Side-chain replacements in a nanobody modelled against ribonuclease VapC

The starting design was a 115-residue nanobody (VHH) that lay across a largely helical face of ribonuclease VapC from Roseitalea porphyridii, touching it with all three CDRs. Every structure and outcome here is a prediction, and none rests on binding measurements. Residues are numbered sequentially along each chain, not by an antibody scheme.

Target: MIVIDASVFNKLFLQEPDRELAVALFDTALRDQTPLLAPDLIVHEALAVALHYEVPSHVVFDLLEPFTDAGMRLLRPTRAVAGRAFAMAQGEGRPSLQDCIYHAVALVEGGTFVTADERHVRKTAHHGSVALLREWNGTAG

Starting nanobody: EVQLVESGGGLVQTGDSLRLSCAASGSYLYLPAMAWFRQAPGKQRELVARVLLVGSAKYADFAKVRFTISRDTAKQTVYLQMSSLRPEDTAVYYCAVKYDGRTYWGQGTQVTVSS

Predicted structure:
């Protein structure tokens, strides 16, 4: 099971150096039927980035649709996830609550949060269930 | 808006190969999937294969062995390599994509396989 955030998803519509790593992650997950998860917050964060780069909003939904059709879950907030995220955000490094929500989904659901955000990984690696995209080798496939 | 142009159809013999092409044009072409469908006379249109932007492909059972779908993202073009063609493959082949929640279809290209 893999939890992804907007930093990984947005590489599907942005030309960034590590784009091919995100493409490989999604391709492998679909081929191996590895569950993909994200908080529904990912939609709003992807839309904010799309707005900034003047990408039409429908592109975010168009790119999500194959994954949700294949069983990717967009999760509403829960007490368990929120509680874990709050505890993490209050801890060492004061990671942002938004990033902690993604990480907390992975902790609660028993998966790995894969992100391109180096700062979050540095602050929170001791909690486990987190990996940096460029260090993610796709071994689950 | 998206426009799709198919090419590569024709009349061939049983056992022959054909390669179909479909080029997509339009603004902001982040096409998550490109697909081939076919429709034989008197039958409903059926999926042949589809390929995702991220590379994953799925095939109808009749196509799994004999057909290969691929795409060239730089050219926004999807291909269907058909081999070992049989009379049962005779149909109009349509390219399809989803864009902004709508399905767009090409005009189709005829494939006719004679005995």
């Amino acid at each position: 099971m893999i939890v992804i955030d907007a930093s990984v998803f947005n590489k599907l519509f942005l030309q960034e150096p590590d784009r091919e790593l995100a493409v490989a992650l999604f391709d492998t997950a679909l081929r191996d039927q590895t569950p993909l998860l994200a908080p529904d917050l990912i939609v709003h964060e992807a839309l904010a980035v799309a707005l900034h780069y003047e990408v039409p909003s429908h592109v975010v939904f168009d790119l999500l649709e194959p994954f949700t059709d294949a069983g990717m879950r967009l999760l509403r907030p829960t007490r368990a996830v929120a509680g874990r995220a709050f505890a993490m955000a209050q801890g060492e490094g004061r990671p942002s609550l938004q990033d902690c929500i993604y990480h907390a989904v992975a902790l609660v659901e028993g998966g790995t949060f894969v992100t391109a955000d180096e700062r979050h990984v540095r602050k929170t690696a001791h909690h486990g269930s987190v990996a940096l995209l460029r260090e993610w080798n796709g071994t689950a496939g | 808006e998206v426009q799709l142009v198919e090419s590569g159809g024709g009349l061939v013999q049983t056992g022959d190969s054909l390669r179909l092409s479909c080029a997509a044009s339009g603004s902001y072409l982040y096409l998550p999937a490109m697909a081939w469908f076919r429709q034989a006379p008197g039958k409903q249109r059926e999926l042949v294969a589809r390929v995702l932007l991220v590379g994953s492909a799925k095939y109808a059972d009749f196509a799994k062995v004999r057909f290969t779908i691929s795409r060239d993202t730089a050219k926004q073009t999807v291909y269907l390599q058909m081999s070992s063609l049989r009379p049962e493959d005779t149909a109009v082949y349509y390219c399809a994509v989803k864009y902004d929640g709508r399905t767009y279809w090409g005009q189709g290209t005829q494939v006719t396989v004679s005995s």

In CDR1, Y28 rested on target P56 and hydrogen-bonded to the E54 backbone, Y30 lay against F13, V59 and L63, and P32 met D62 and P66. In CDR2, L52 touched target P66, V54 contacted V23, F26, D27 and F67, and S56 hydrogen-bonded to D27 beside L30. In CDR3, K98 formed a salt bridge with target E65, Y99 and D100 leaned on H58, and the D100 backbone bonded to D62. Each variant was made from, and compared with, the best design so far, called the incumbent. All replacements are in the nanobody.

1. P32T/S56R/Y99R ranked far lower than the starting design. The variant could not be placed reliably on the target, so its contacts are unknown. It gave up the serine that bonded to target D27 and the rings that met P66 and H58, but no single replacement can be blamed.

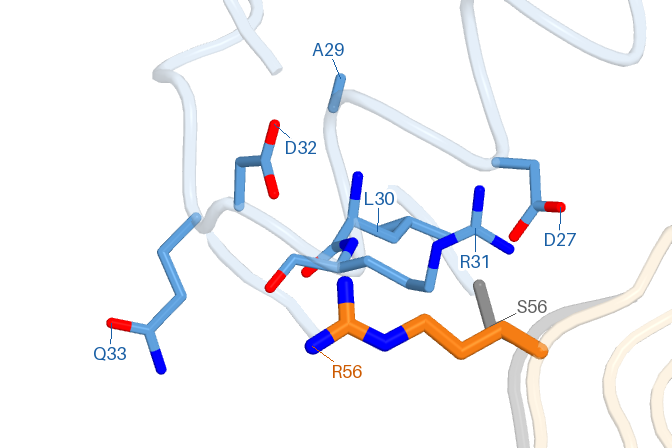
S56R laid onto the earlier design's pose near target D27, L30 and R31, with the old side chain gray, the new one orange and target residues blue. Dashes in these pictures mark polar contacts in a single prediction; only those that persist from model to model count as bonds in the text.

2. G101N was predicted to impair binding severely. G101, in CDR3, had only grazed target D62, and the variant had no dependable pose. Glycine allows backbone angles that other residues disfavor, so the loop may have needed it for its shape.

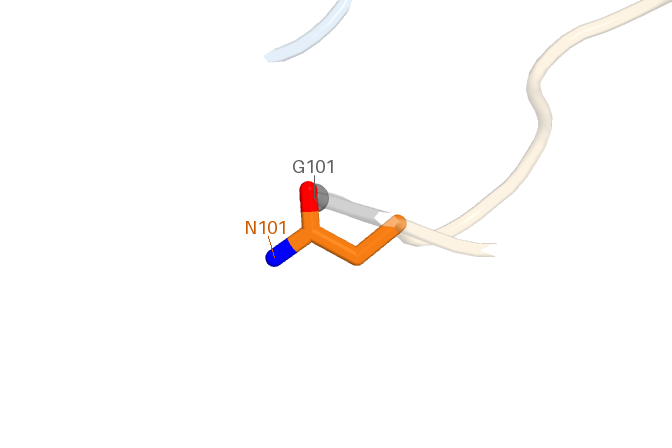
G101N, with no target residue near enough to be drawn.

3. P32Y/G55K/S56V/Y99S was predicted to improve binding and became the incumbent. Y32 hydrogen-bonded to target D62 and lay against L63, a pairing of polar and nonpolar contact that proline's side chain cannot offer. S99 left target H58 and also bonded to D62. K55 made a backbone hydrogen bond to target D27, while V56 traded serine's bonds for packing against D27, L30 and R31. Elsewhere, Y28 lost its bond to target E54 but gained V55 and V59, and Y30 moved from F13 and V59 to R19. The credit cannot be divided among the replacements.

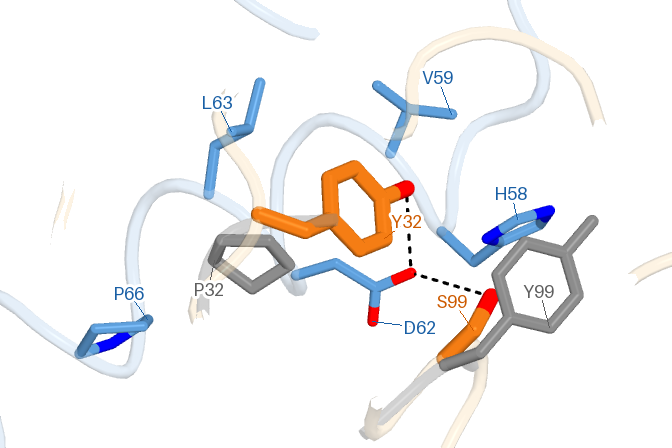
P32Y and Y99S beside target H58, V59, D62, L63 and P66.

4. With Y30F/L53I/K55G/V56S, predicted affinity was much lower. F30 no longer held target R19, and I53 merely brushed R19 where leucine had nestled against F26, D27 and F67. G55 lost the backbone bond to D27, although S56 restored a hydrogen bond there. That bond apparently could not offset the combined losses.

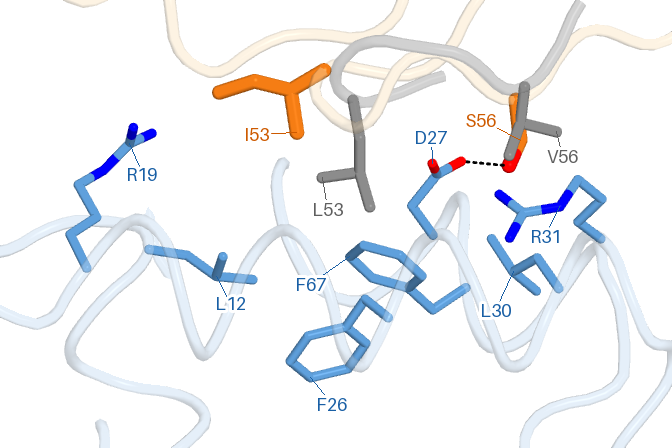
L53I and V56S with target R19, F26, D27, L30, R31 and F67.

5. G101P ranked far below the incumbent. Proline made no lasting target contact, but glycine had made hardly any, so contacts explain little. Together with G101N, this suggested that the loop needed glycine's flexibility or small size.

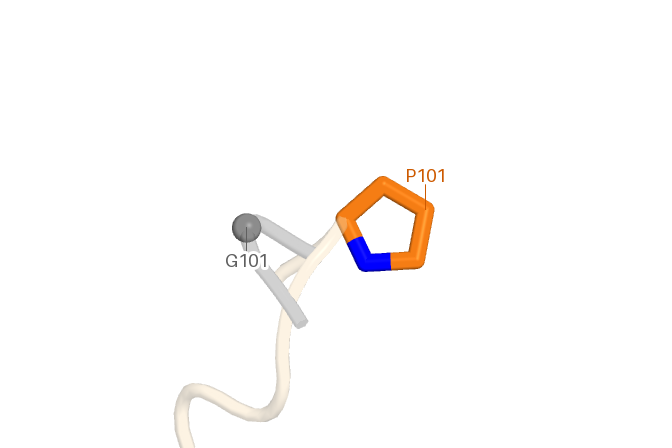
G101P, with no target residue within drawing range.

6. Y28W/A33I/D100S was predicted to diminish binding sharply. W28 lost tyrosine's hold on target V55, P56 and V59, perhaps because the larger ring fitted poorly. I33 kept the contact with target P66, and S100 added hydrogen bonds to H58. However, L31 came away from target L12 and V23, and Y32 lost its bond to D62.

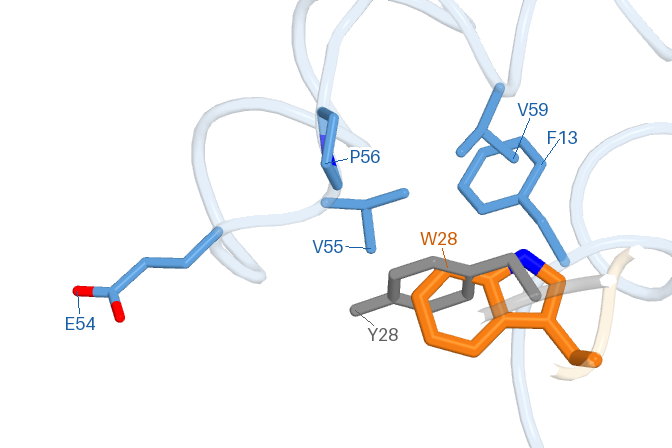
Y28W near target F13, E54, V55, P56 and V59.

7. Predicted affinity was far lower for L31F/Y32N/S99R/D100G. F31 retained leucine's partners, target L12, R19 and V23. N32 still bonded to D62 but lacked the ring's packing on D62 and L63. R99 exchanged serine's bond to D62 for contact with H58, which G100 relinquished. Thinner contact around target D62 may have contributed.

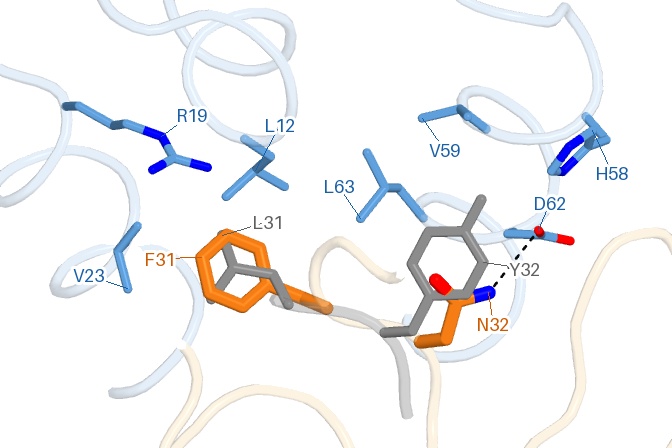
L31F and Y32N with target L12, R19, V23, D62 and L63.

8. Y28W/L31I/S99R ranked much lower, and its placement on the target was uncertain. The original residues had engaged target V55, P56 and V59, the L12 and V23 patch, and D62, respectively. W28 and R99 had each appeared in poorly ranked variants before, but never alone.

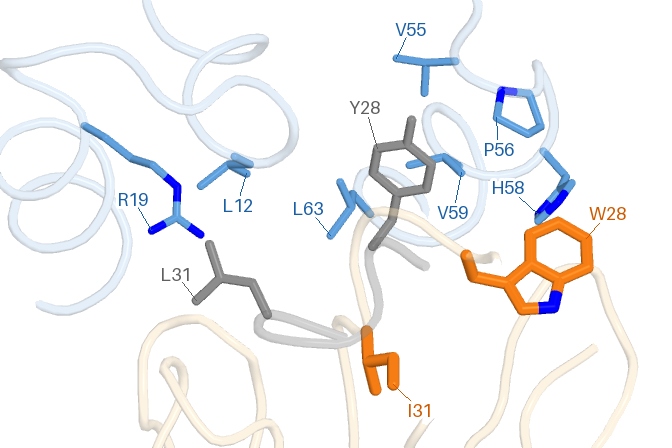
Y28W and L31I laid onto the earlier design's pose, near target L12, R19, V55, P56 and V59.

9. Y32R/A33F/K55R/S99D was predicted to impair binding greatly. R32 made no stable contact in place of tyrosine's with target D62 and L63, and R55 scarcely reached D27, while F33 stayed on P66. D99 bonded to target H58 but brought its negative charge close to D62, which was probably repulsive.

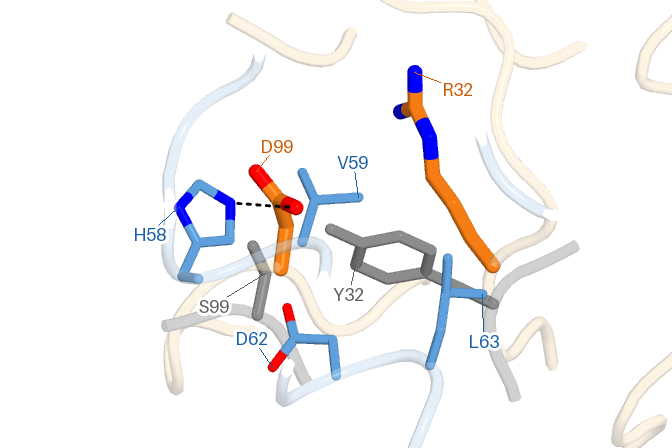
Y32R and S99D facing target H58, V59, D62 and L63.

10. L53N ranked lower. Asparagine only skimmed target F26, D27 and F67, where leucine had fitted closely, and the contacts of L31 with target V23 and of L52 with P66 also disappeared. A polar amide seemed a poor match for this partly aromatic patch.

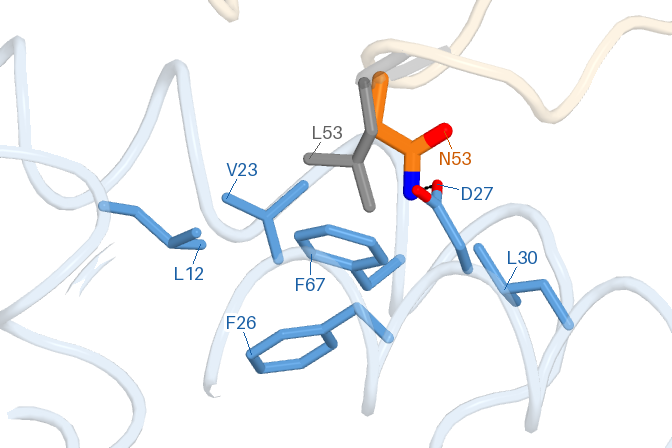
L53N beside target F26, D27 and F67.

11. Y28E was predicted to diminish binding strongly. Glutamate kept none of the ring's contacts with target V55, P56 and V59. Y30 shifted from target R19 back to F13 and V59, and L31 left V23. This isolated replacement suggested that the nonpolar patch was better covered by tyrosine than by a charged side chain.

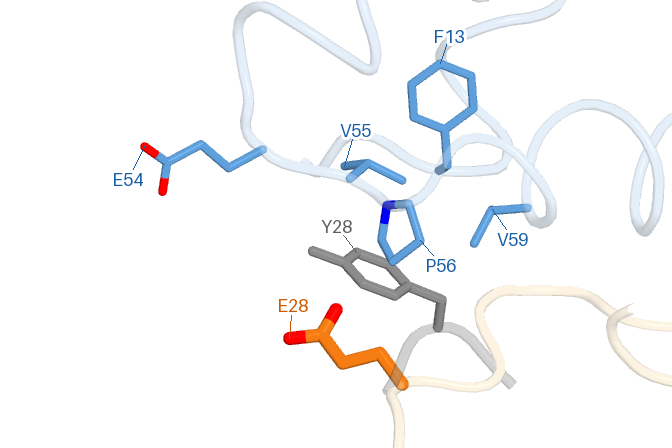
Y28E near target E54, V55, P56 and V59.

12. Y30D was predicted to boost binding and was carried forward in the new incumbent. Tyrosine had simply leaned on target R19, whereas aspartate formed a salt bridge with it. Nanobody V54 also gained a backbone hydrogen bond to target D27. Pairing opposite charges was the likeliest source of the gain.

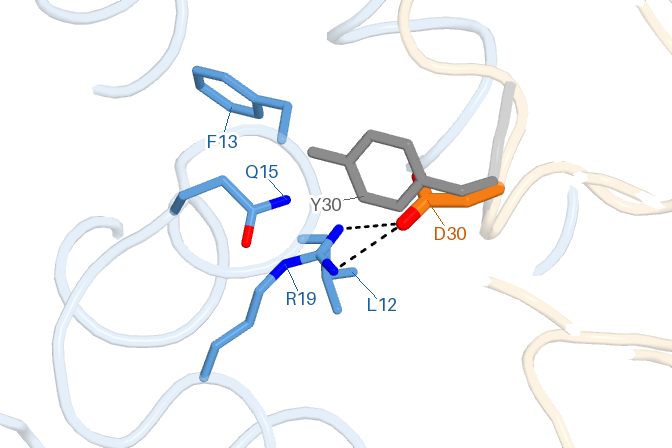
Y30D with target L12, F13, Q15 and R19.

13. Y28L/D30E/L53Y ranked far lower. E30 preserved the salt bridge to target R19, L28 kept V55 and V59 but lost P56, and Y53 added L12 to leucine's contacts. Meanwhile L31, A33 and L52 parted from target R19, P66 and L30, respectively. The bulkier residue at 53 may have displaced its neighbors, though it was not tested alone.

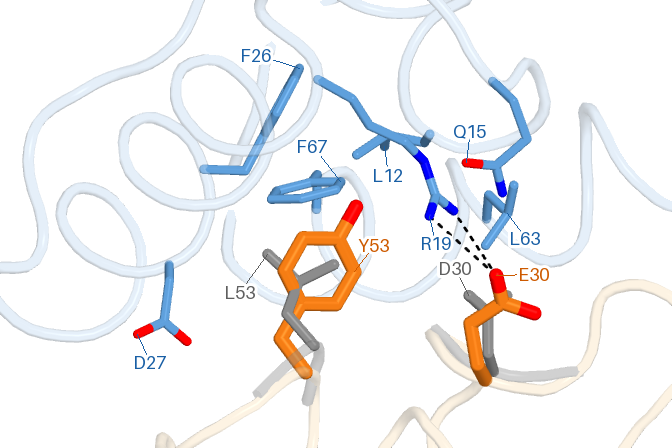
L53Y and D30E with target L12, R19, F26, D27 and F67.

14. For Y32R alone, predicted affinity was lower. Arginine formed a salt bridge with target D62, and K98 regained one with E65. Yet the contact with target L63 was lost, as were the S99 bond to D62 and the L31 contact with R19. Charge pairing apparently did not compensate for tyrosine's combined ring packing and hydrogen bond.

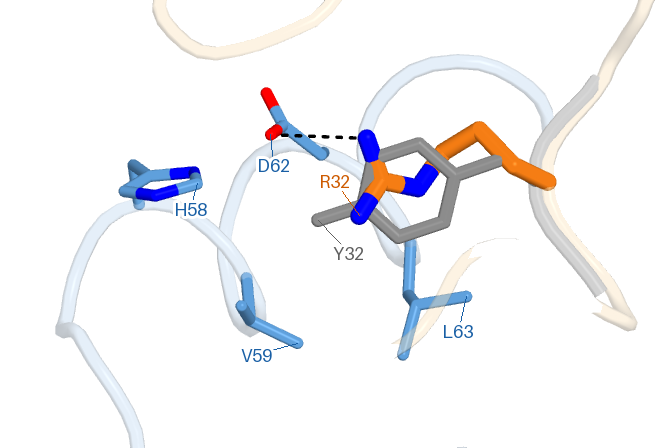
Y32R facing target H58, V59, D62 and L63.

15. A33P/L52Y/L53V ranked higher and became the incumbent. P33 and Y52 kept their predecessors' partners, target P66 and L30. V53 held target D27 and F67 but not F26, V54 gained packing against D27, and L31 left R19. These modest shifts do not clearly explain the gain. Proline may have stiffened CDR1, but no replacement was isolated.

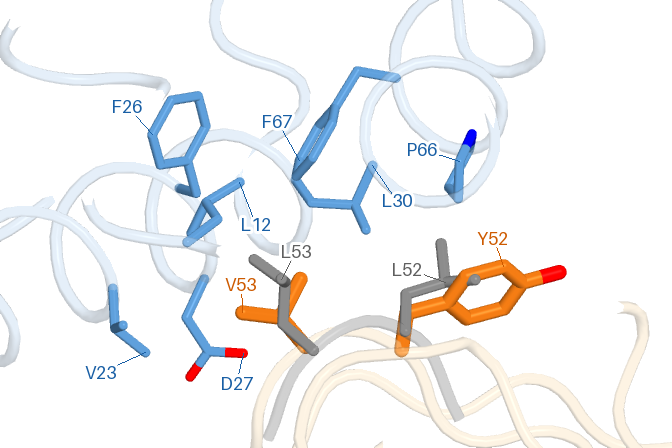
L53V and L52Y near target F26, D27, L30, P66 and F67.

16. D30F/K55G/V56S was predicted to impair binding severely, and no trustworthy pose emerged. It removed the aspartate paired with target R19 and the valine lying against D27, L30 and R31. Dropping K55 removed a positive charge near target R31, but any relief was evidently insufficient. Variant 4 had shared the same replacements at 30, 55 and 56 in terms of the residues introduced, and also ranked far lower.

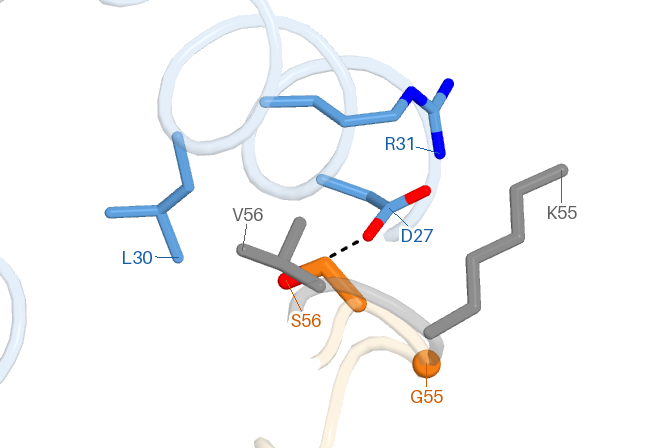
V56S and K55G beside target D27, L30 and R31.

17. Predicted affinity was much lower with Y32A/P33A/V56T. A32 lost touch with target D62 and L63, and A33 hardly reached P66. T56 added hydrogen bonds to target D27, but V54 lost its own bond and packing there. As in variant 4, a hydroxyl at 56 did not rescue a design with losses elsewhere.

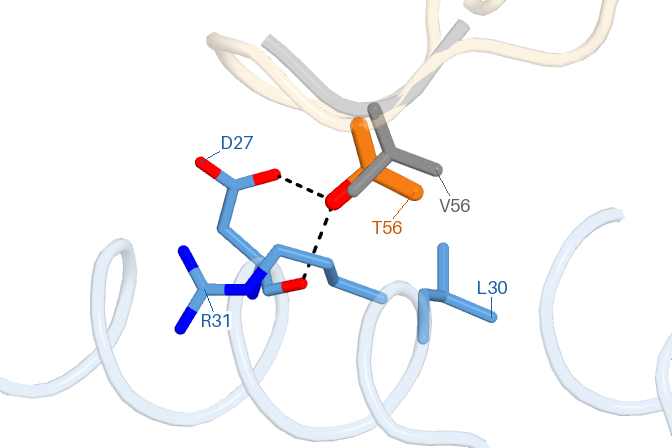
V56T with target D27, L30 and R31.

The best design overall was variant 15, which carried Y30D/P32Y/A33P/L52Y/L53V/G55K/S56V/Y99S. It ranked far higher than the start, and its interface was predicted with confidence.

Final nanobody: EVQLVESGGGLVQTGDSLRLSCAASGSYLDLYPMAWFRQAPGKQRELVARVYVVKVAKYADFAKVRFTISRDTAKQTVYLQMSSLRPEDTAVYYCAVKSDGRTYWGQGTQVTVSS

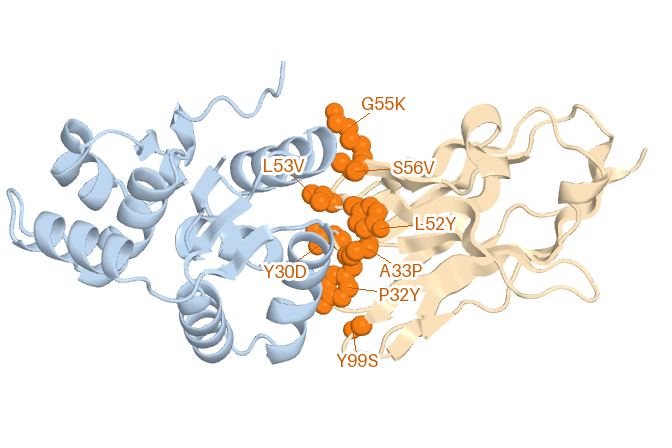
The final complex, with the target pale blue, the nanobody pale orange and the side chains that differ from the start as orange spheres.

For this target, the predictions favored tyrosine at nanobody position 28 over target V55, P56 and V59, aspartate at 30 opposite R19, and tyrosine at 32 to bond with D62 while covering L63. They also favored a nonpolar residue at 53 against target F67, with valine in the best design, and glycine at 101. Single replacements supported each of these positions. Less directly, they favored L31 on target L12 and V23, P33 on P66, Y52 and V56 on L30, backbone bonds from V54 and K55 to D27, and D100 beside H58 and D62. The predictions argued against glutamate at 28, arginine at 32, asparagine at 53, and asparagine or proline at 101. Tryptophan at 28 and arginine or aspartate at 99 were also suspect, though seen only in combinations. Added hydrogen bonds or salt bridges were generally not favored when existing packing was lost along with them, unless, as at target R19, the new contact better suited the local chemistry.